The starting design was a 77-residue minibinder directed at the C-terminal domain-containing protein of the chromosomal replication initiator DnaA from Planctomycetota, and it sat with its first and third helices against a largely helical face of that target.

Target sequence: MAKRTILGEGKVKTINALICNRFNIDESLIYQTRRGEENIPRLFAISLSRELSGLSFPEIAKRYKIKSYKTVASSIFRLKERMKISNRIRKDYIKLLKTCSQQES

Starting design: QSESEDEIDLELLELMLELVDMAESGENFKKIKREYEKLKKEMKNRKDSEDIRMSRKVAKFVAEAEKKKKKKKKKKQ

The two are predicted to dock like this:
Amino acid sequence: MAKRTILGEGKVKTINALICNRFNIDESLIYQTRRGEENIPRLFAISLSRELSGLSFPEIAKRYKIKSYKTVASSIFRLKERMKISNRIRKDYIKLLKTCSQQES
Amino acid sequence: QSESEDEIDLELLELMLELVDMAESGENFKKIKREYEKLKKEMKNRKDSEDIRMSRKVAKFVAEAEKKKKKKKKKKQ
Repeated sequence: MAKRTILGEGKVKTINALICNRFNIDESLIYQTRRGEENIPRLFAISLSRELSGLSFPEIAKRYKIKSYKTVASSIFRLKERMKISNRIRKDYIKLLKTCSQQES
Repeated sequence: QSESEDEIDLELLELMLELVDMAESGENFKKIKREYEKLKKEMKNRKDSEDIRMSRKVAKFVAEAEKKKKKKKKKKQ
């Protein structure tokens, strides 16, 4: 067990908790996938974990029950596209990024 | 066998995300150009529709970064 992986999974827990608090949702919603439905909190969780956790794509995929690590990358691209056209999503992400970055030290 | 293929796919995904990250920040444009040529080379042999679709998105992010760089240069005059 690598020290990096243990710290990364702790970071993911913190990220998920902060997202759930901000959106007033149950954590189970971060893991839900429905065809044709967008799940912005899940996209936030995946993208913040990629930026902050130090976990690899396969590790992030496993943590969020994603079958393909390519889907981790496409989820991040989708969020970046959404932030270009929605100031609210962009502001939410920036606030979460700041808060999640400050949580660990 | 599949481990080797997974390693190649992971390198491609990392390259794509690195390019998008650099394009969004607007920094390291010399590196963006270099890494984008590397991506184009890697994509010549790719037939997977998801890979192709993602590479087209990367191209859009890089093109937007080039526009922003030109706009900043013009503004500095």

Leu10, Leu13, Met16, Leu17 and Val20 of the binder lay along a surface formed by the target's Phe57, Tyr69 and Phe77, while acidic binder residues met the target's Lys70, Lys80 and Lys84. All structures and binding outcomes described here were computed, with no experimental affinity data behind them. Each variant was made from, and compared with, the best design so far.

The first swap, M54N, replaced a methionine lying against the target's Ser74 and Phe77. It was predicted to make the design bind far worse, and no reliable pose emerged. Nonpolar cover over Phe77 may have been lost, with nothing in this variant to compensate.

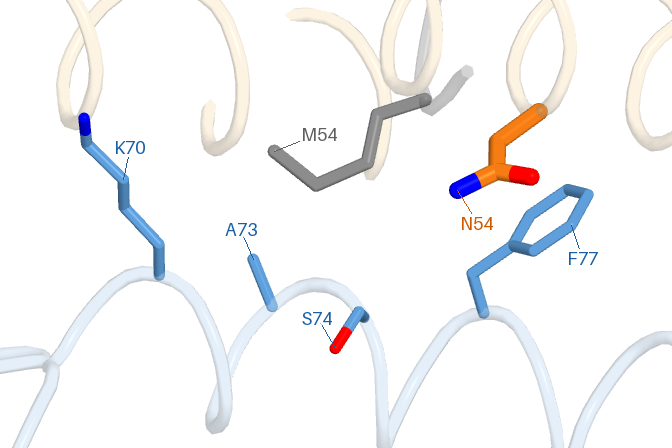
M54N near target Lys70, Ala73, Ser74 and Phe77, with the old side chain gray, the new one orange and target residues blue. These views use one predicted model apiece and draw its polar contacts as dashes; some don't hold up in repeat predictions, and the text doesn't count them.

D6W/V20Y changed an aspartate hydrogen-bonded to the target's Tyr69 and a valine touching its Phe77 and Lys80. Binding was modelled for the pair and suffered greatly. The complex was left uncertain, and either large ring could have crowded it.

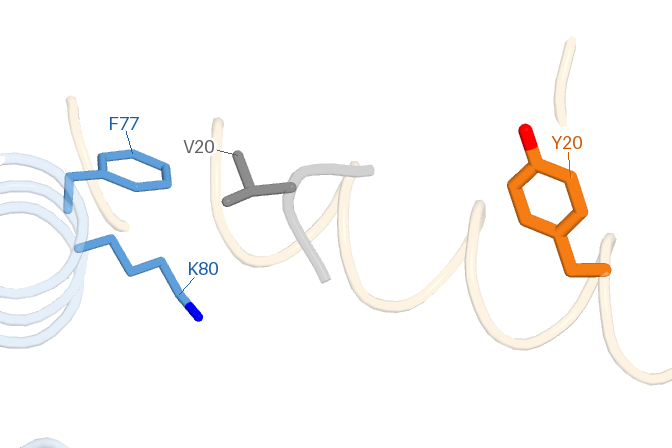
V20Y overlaid on the earlier pose, with target Phe77 and Lys80.

D9W/L17W replaced an aspartate that touched the target's Tyr69 and paired with its Lys70, and a leucine nestled among its Phe57, Ile76 and Phe77. The prediction read as a large loss in affinity. No dependable pose formed; the lost charge, the added bulk or both may have been responsible.

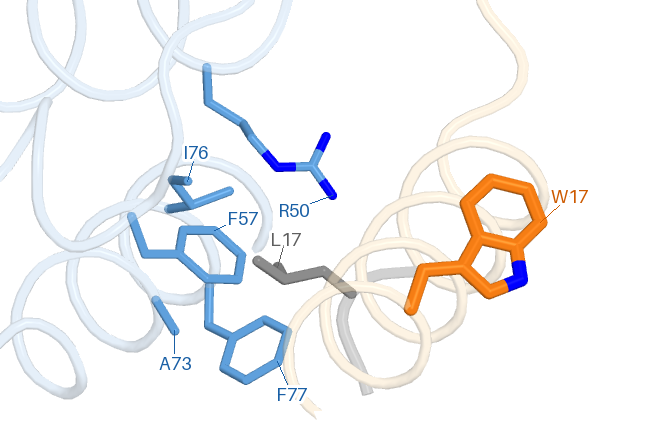
L17W overlaid on the earlier pose, with target Arg50, Phe57, Ile76 and Phe77.

E14A/E64S shortened two glutamates, one grazing the target's Phe57 and the other salt-bridged to its Lys84. Against the best design so far, the computed outcome was strongly negative, and the binder had no settled position. Removing negative charge opposite a basic surface was a plausible cause, although neither swap was isolated.

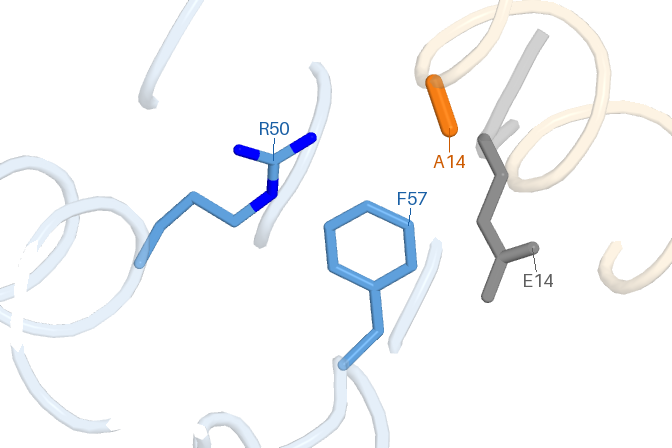
E14A overlaid on the earlier pose, with target Arg50 and Phe57.

L10F/E24K altered a leucine touching the target's Phe57, Pro58 and Tyr69, and a glutamate paired with its Lys80. This variant's interface was predicted to bind worse. Its pose was unreliable, perhaps because lysine now faced lysine or because the ring fitted the leucine's space poorly.

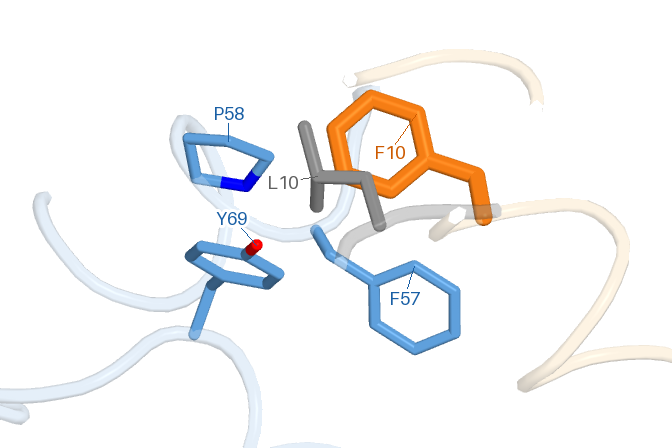
L10F with target Phe57, Pro58 and Tyr69.

E64Q neutralized the glutamate bridged to the target's Lys84. Predicted affinity stayed about level. The glutamine hydrogen-bonded to the same lysine, suggesting that a polar partner of similar length sufficed at this edge. The starting design was kept.

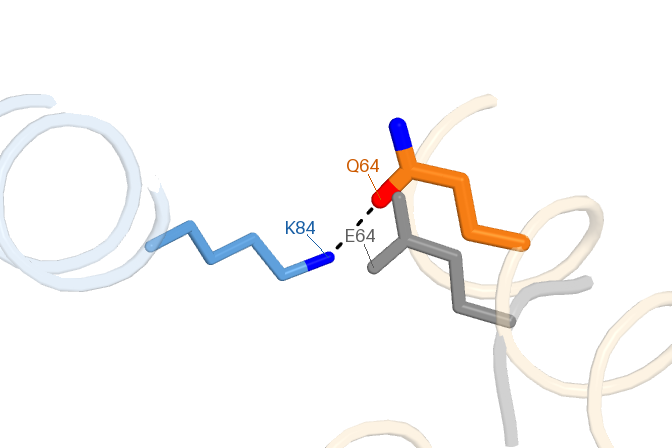
E64Q with target Lys84.

E24S/E50K removed the glutamate paired with the target's Lys80 and reversed the charge of one lying against its Lys70. The swaps were expected to make the design bind much more weakly. No trustworthy pose resulted, and either change could have lessened the attraction to those lysines.

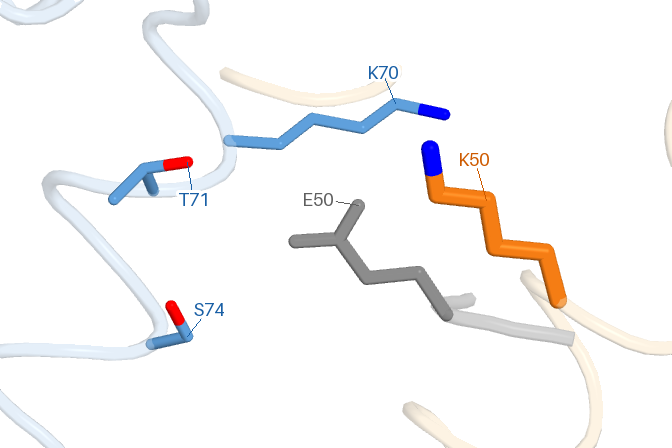
E50K overlaid on the earlier pose, with target Lys70, Thr71 and Ser74.

L17M/M54P changed the leucine among the target's Phe57, Ile76 and Phe77, and the methionine over its Ser74 and Phe77. Evaluation predicted severe harm to binding, with the binder's placement unresolved. Proline, lacking a backbone amide hydrogen, may have disrupted the third helix, though a contribution from L17M could not be excluded.

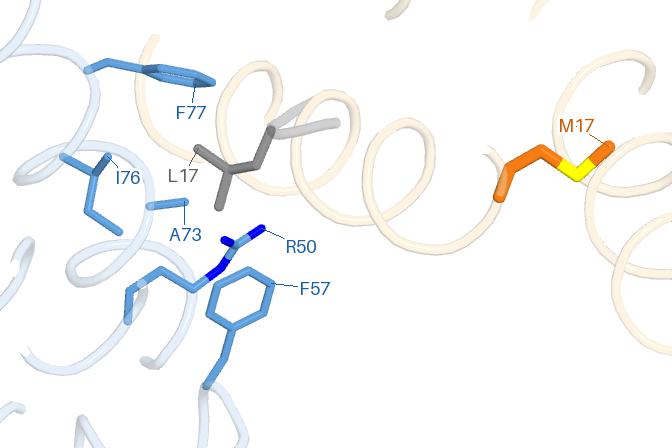
L17M overlaid on the earlier pose, with target Arg50, Phe57, Ile76 and Phe77.

F61K replaced a ring resting against the target's Lys80, Glu81 and Lys84. The modelled result pointed to a steep fall in affinity, and no credible complex formed. The ring had probably covered the aliphatic stems of those residues, whereas lysine brought positive charge near two others.

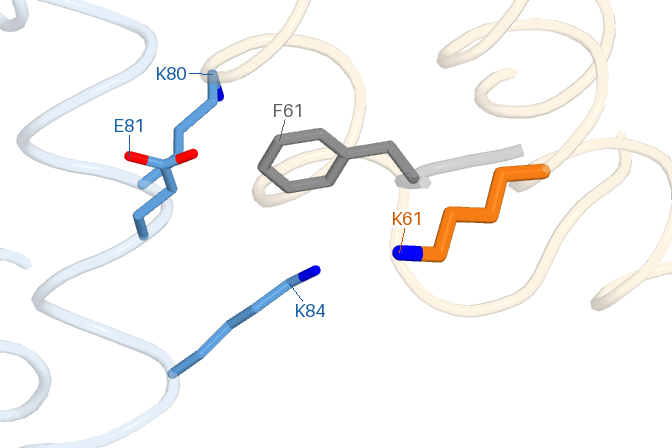
F61K overlaid on the earlier pose, with target Lys80, Glu81 and Lys84.

E50V put valine in place of the glutamate beside the target's Lys70. The computed comparison was heavily unfavorable, leaving the pose in doubt. Valine lacks both charge and reach, and its branching suits helices poorly, any of which might have mattered.

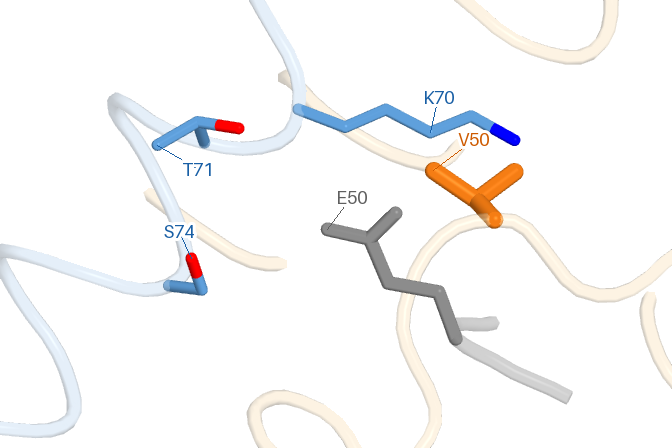
E50V overlaid on the earlier pose, with target Lys70, Thr71 and Ser74.

D6E lengthened the aspartate hydrogen-bonded to the target's Tyr69. The resulting interface was predicted to bind better. Glutamate lay against the tyrosine instead of hydrogen-bonding to it; its extra methylene and greater helix propensity may have helped while preserving the charge. This variant became the best design so far.

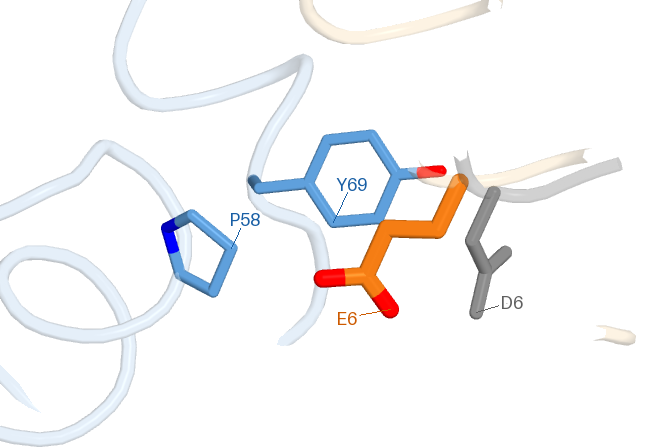
D6E with target Pro58 and Tyr69.

D21T replaced an aspartate salt-bridged to the target's Lys80. Predicted affinity fell far below that of the D6E design. No reliable pose remained, probably because a short, neutral threonine could not sustain the ion pair.

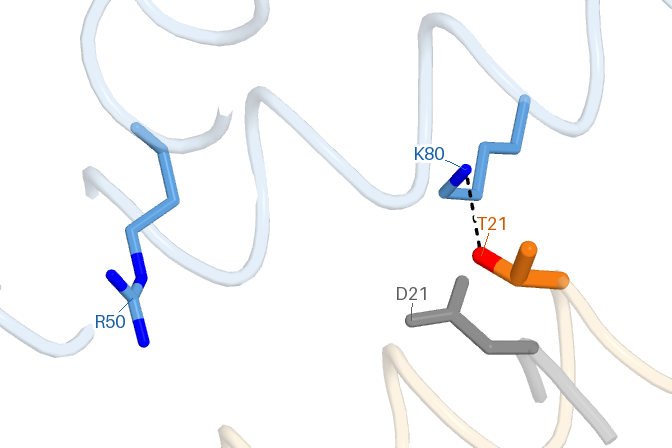
D21T with target Arg50 and Lys80.

E14Y exchanged a glutamate, now resting against the target's Phe57, for an aromatic residue. It made the design bind far worse in the prediction, with no well-defined complex. The loss of an acid near the target's Arg50 may have outweighed any benefit from a ring.

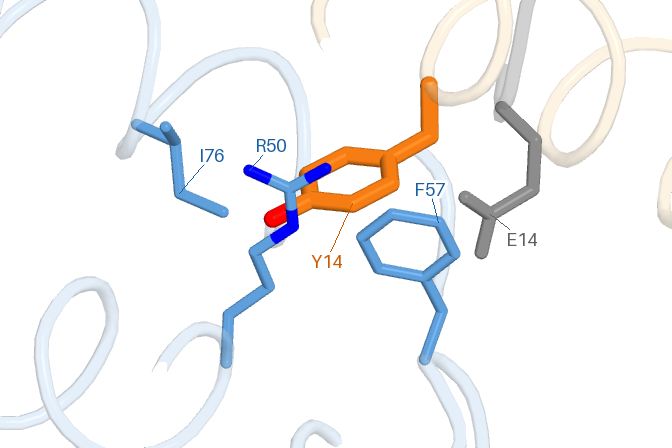
E14Y overlaid on the earlier pose, with target Arg50, Phe57 and Ile76.

D51A truncated an aspartate that touched and ion-paired with the target's Lys70. Modelled binding was badly hurt, and the pose became uncertain. Since alanine suits helices well, the missing carboxylate was the likelier cause.

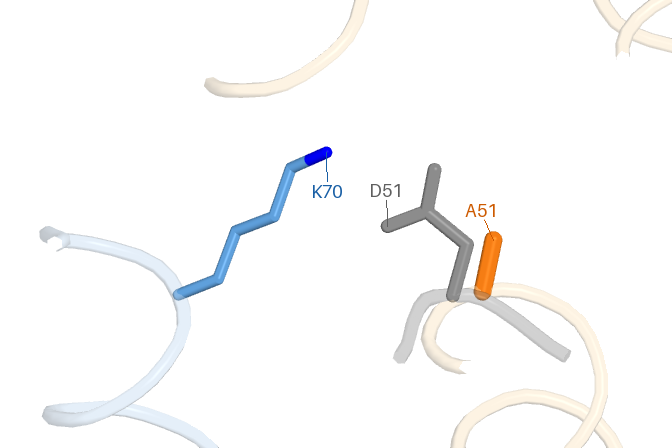
D51A with target Lys70.

M54N/K57I changed the methionine, here touching the target's Ala73, Ser74 and Phe77, and a lysine salt-bridged to its Glu81. The prediction indicated a gain in affinity. The binder's Asn54 hydrogen-bonded to the backbone of target Lys70 and still touched Ser74 and Phe77, while its Ile57 settled against Phe77. The binder's Glu50 gained a hydrogen bond to target Ser68, and its Leu13 lost contact with target Ala73.

M54N alone had fared very poorly, so the isoleucine may have supplied nonpolar cover that freed position 54 for a polar role. However, K57I was never tested alone, and D6E was now present too. Both swaps were carried forward.

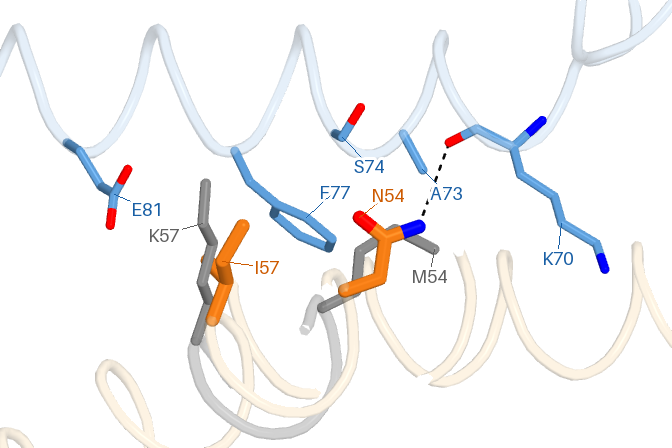
M54N/K57I with target Lys70, Ala73, Ser74, Phe77 and Glu81.

D51P again replaced the aspartate paired with the target's Lys70. Relative to the new best design so far, the computed outcome was sharply negative and the pose indeterminate. The charge was lost, as with alanine, and proline may also have strained the helix.

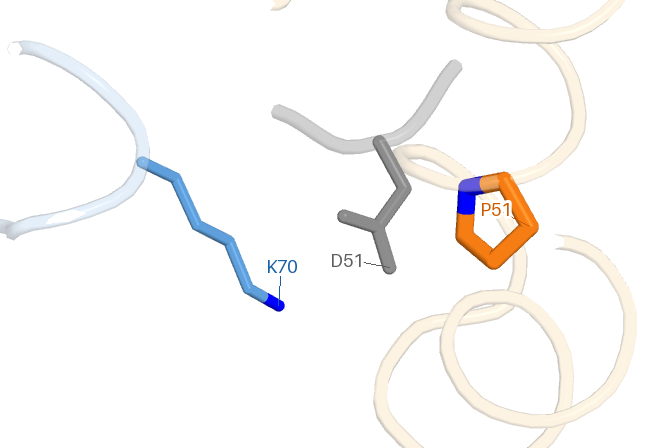
D51P overlaid on the earlier pose, with target Lys70.

F61K was repeated on this background, where the ring still met the target's Lys80, Glu81 and Lys84. The interface was predicted to bind much worse, without a dependable pose. The need for the ring had apparently survived the neighboring swaps.

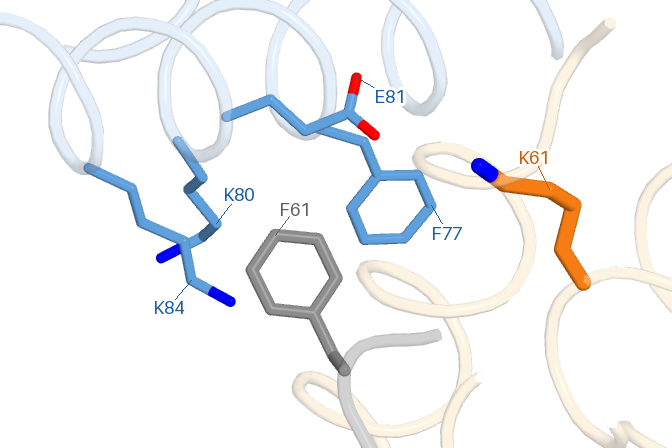
F61K overlaid on the earlier pose, with target Phe77, Lys80, Glu81 and Lys84.

D51V/K72R changed the aspartate bridged to the target's Lys70 and a binder lysine with no consistent target contact. Predicted affinity was greatly diminished. Valine touched Lys70 without an ion pair, and the arginine made no lasting contact. The binder's Ile57 reached target Glu81, but its Asp9 lost a hydrogen bond to target Tyr69 and its Leu17 left target Phe57 and Ile76. Given the other results at position 51, the lost acid was the probable cause.

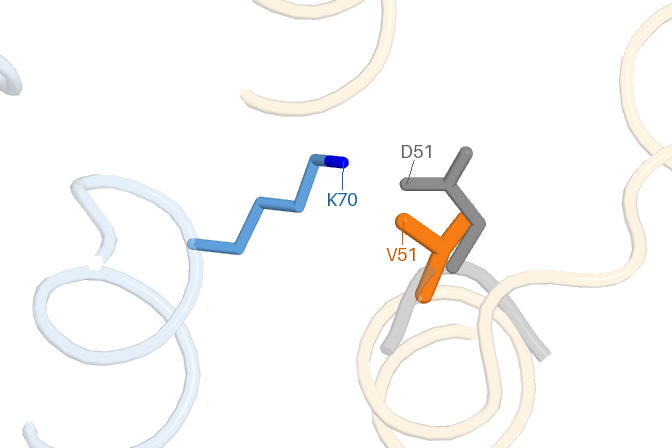
D51V with target Lys70.

E6I/N54S replaced the glutamate against the target's Tyr69 and the asparagine that bonded to its Lys70 backbone and touched its Ser74 and Phe77. The swaps were predicted to weaken binding greatly. Isoleucine kept the tyrosine contact, but serine made no persistent contact. The binder's Asp9 no longer lay against target Lys70, its Leu17 left target Phe57, and its Glu24 lost the bridge to target Lys80. Serine may have been too short, although the charge lost at position 6 could also have contributed.

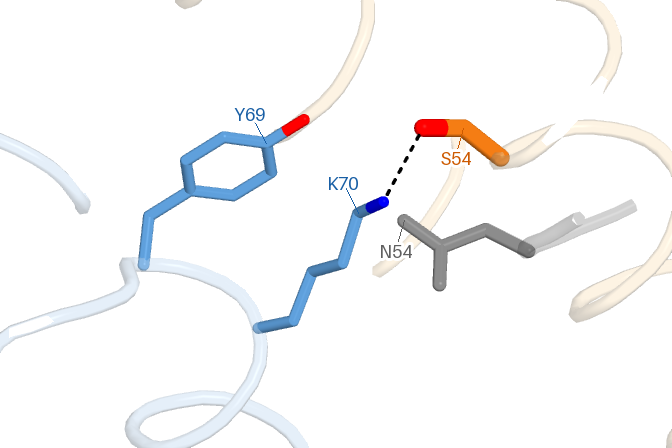
N54S, with the old binder overlaid on the new pose, beside target Tyr69 and Lys70.

The best design overall was D6E/M54N/K57I, which had a confidently modelled interface and was predicted to bind far better than the starting design.

Final design: QSESEEEIDLELLELMLELVDMAESGENFKKIKREYEKLKKEMKNRKDSEDIRNSRIVAKFVAEAEKKKKKKKKKKQ

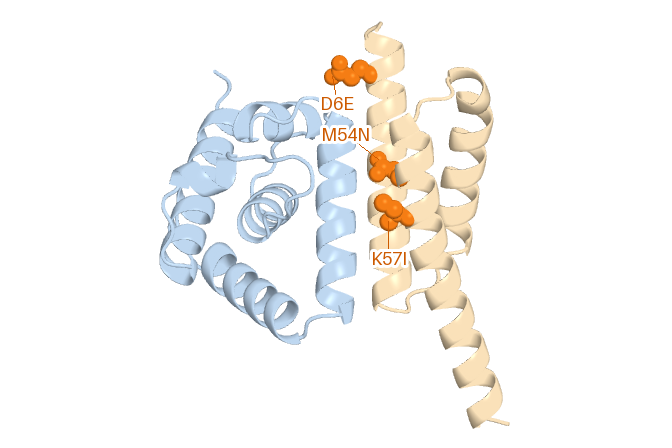
The final complex, with the target pale blue, the binder pale orange and side chains differing from the start as orange spheres.

For this target, the predictions favored a nonpolar center ringed by acids. The binder's Leu10, Leu13, Met16, Leu17, Val20, Ile57 and Val58 covered the target's Phe57, Tyr69 and Phe77, and its Phe61 supplied a ring beside target Lys80 and Lys84. Asparagine at binder position 54 was favored in the company of Ile57 and Glu6, the latter preferred to aspartate against target Tyr69.

Around this center, the binder's Asp9, Asp48, Glu50 and Asp51 surrounded target Lys70, its Asp21 and Glu24 paired with target Lys80, and its Glu14 paired with target Arg50. Single swaps supported acids at binder positions 14, 21, 50 and 51, whereas position 64 tolerated glutamine. The predictions argued against removing those acids or placing lysine opposite the target's lysines and, less conclusively because the swaps came in pairs, against larger aromatics along the first helix or proline in the third.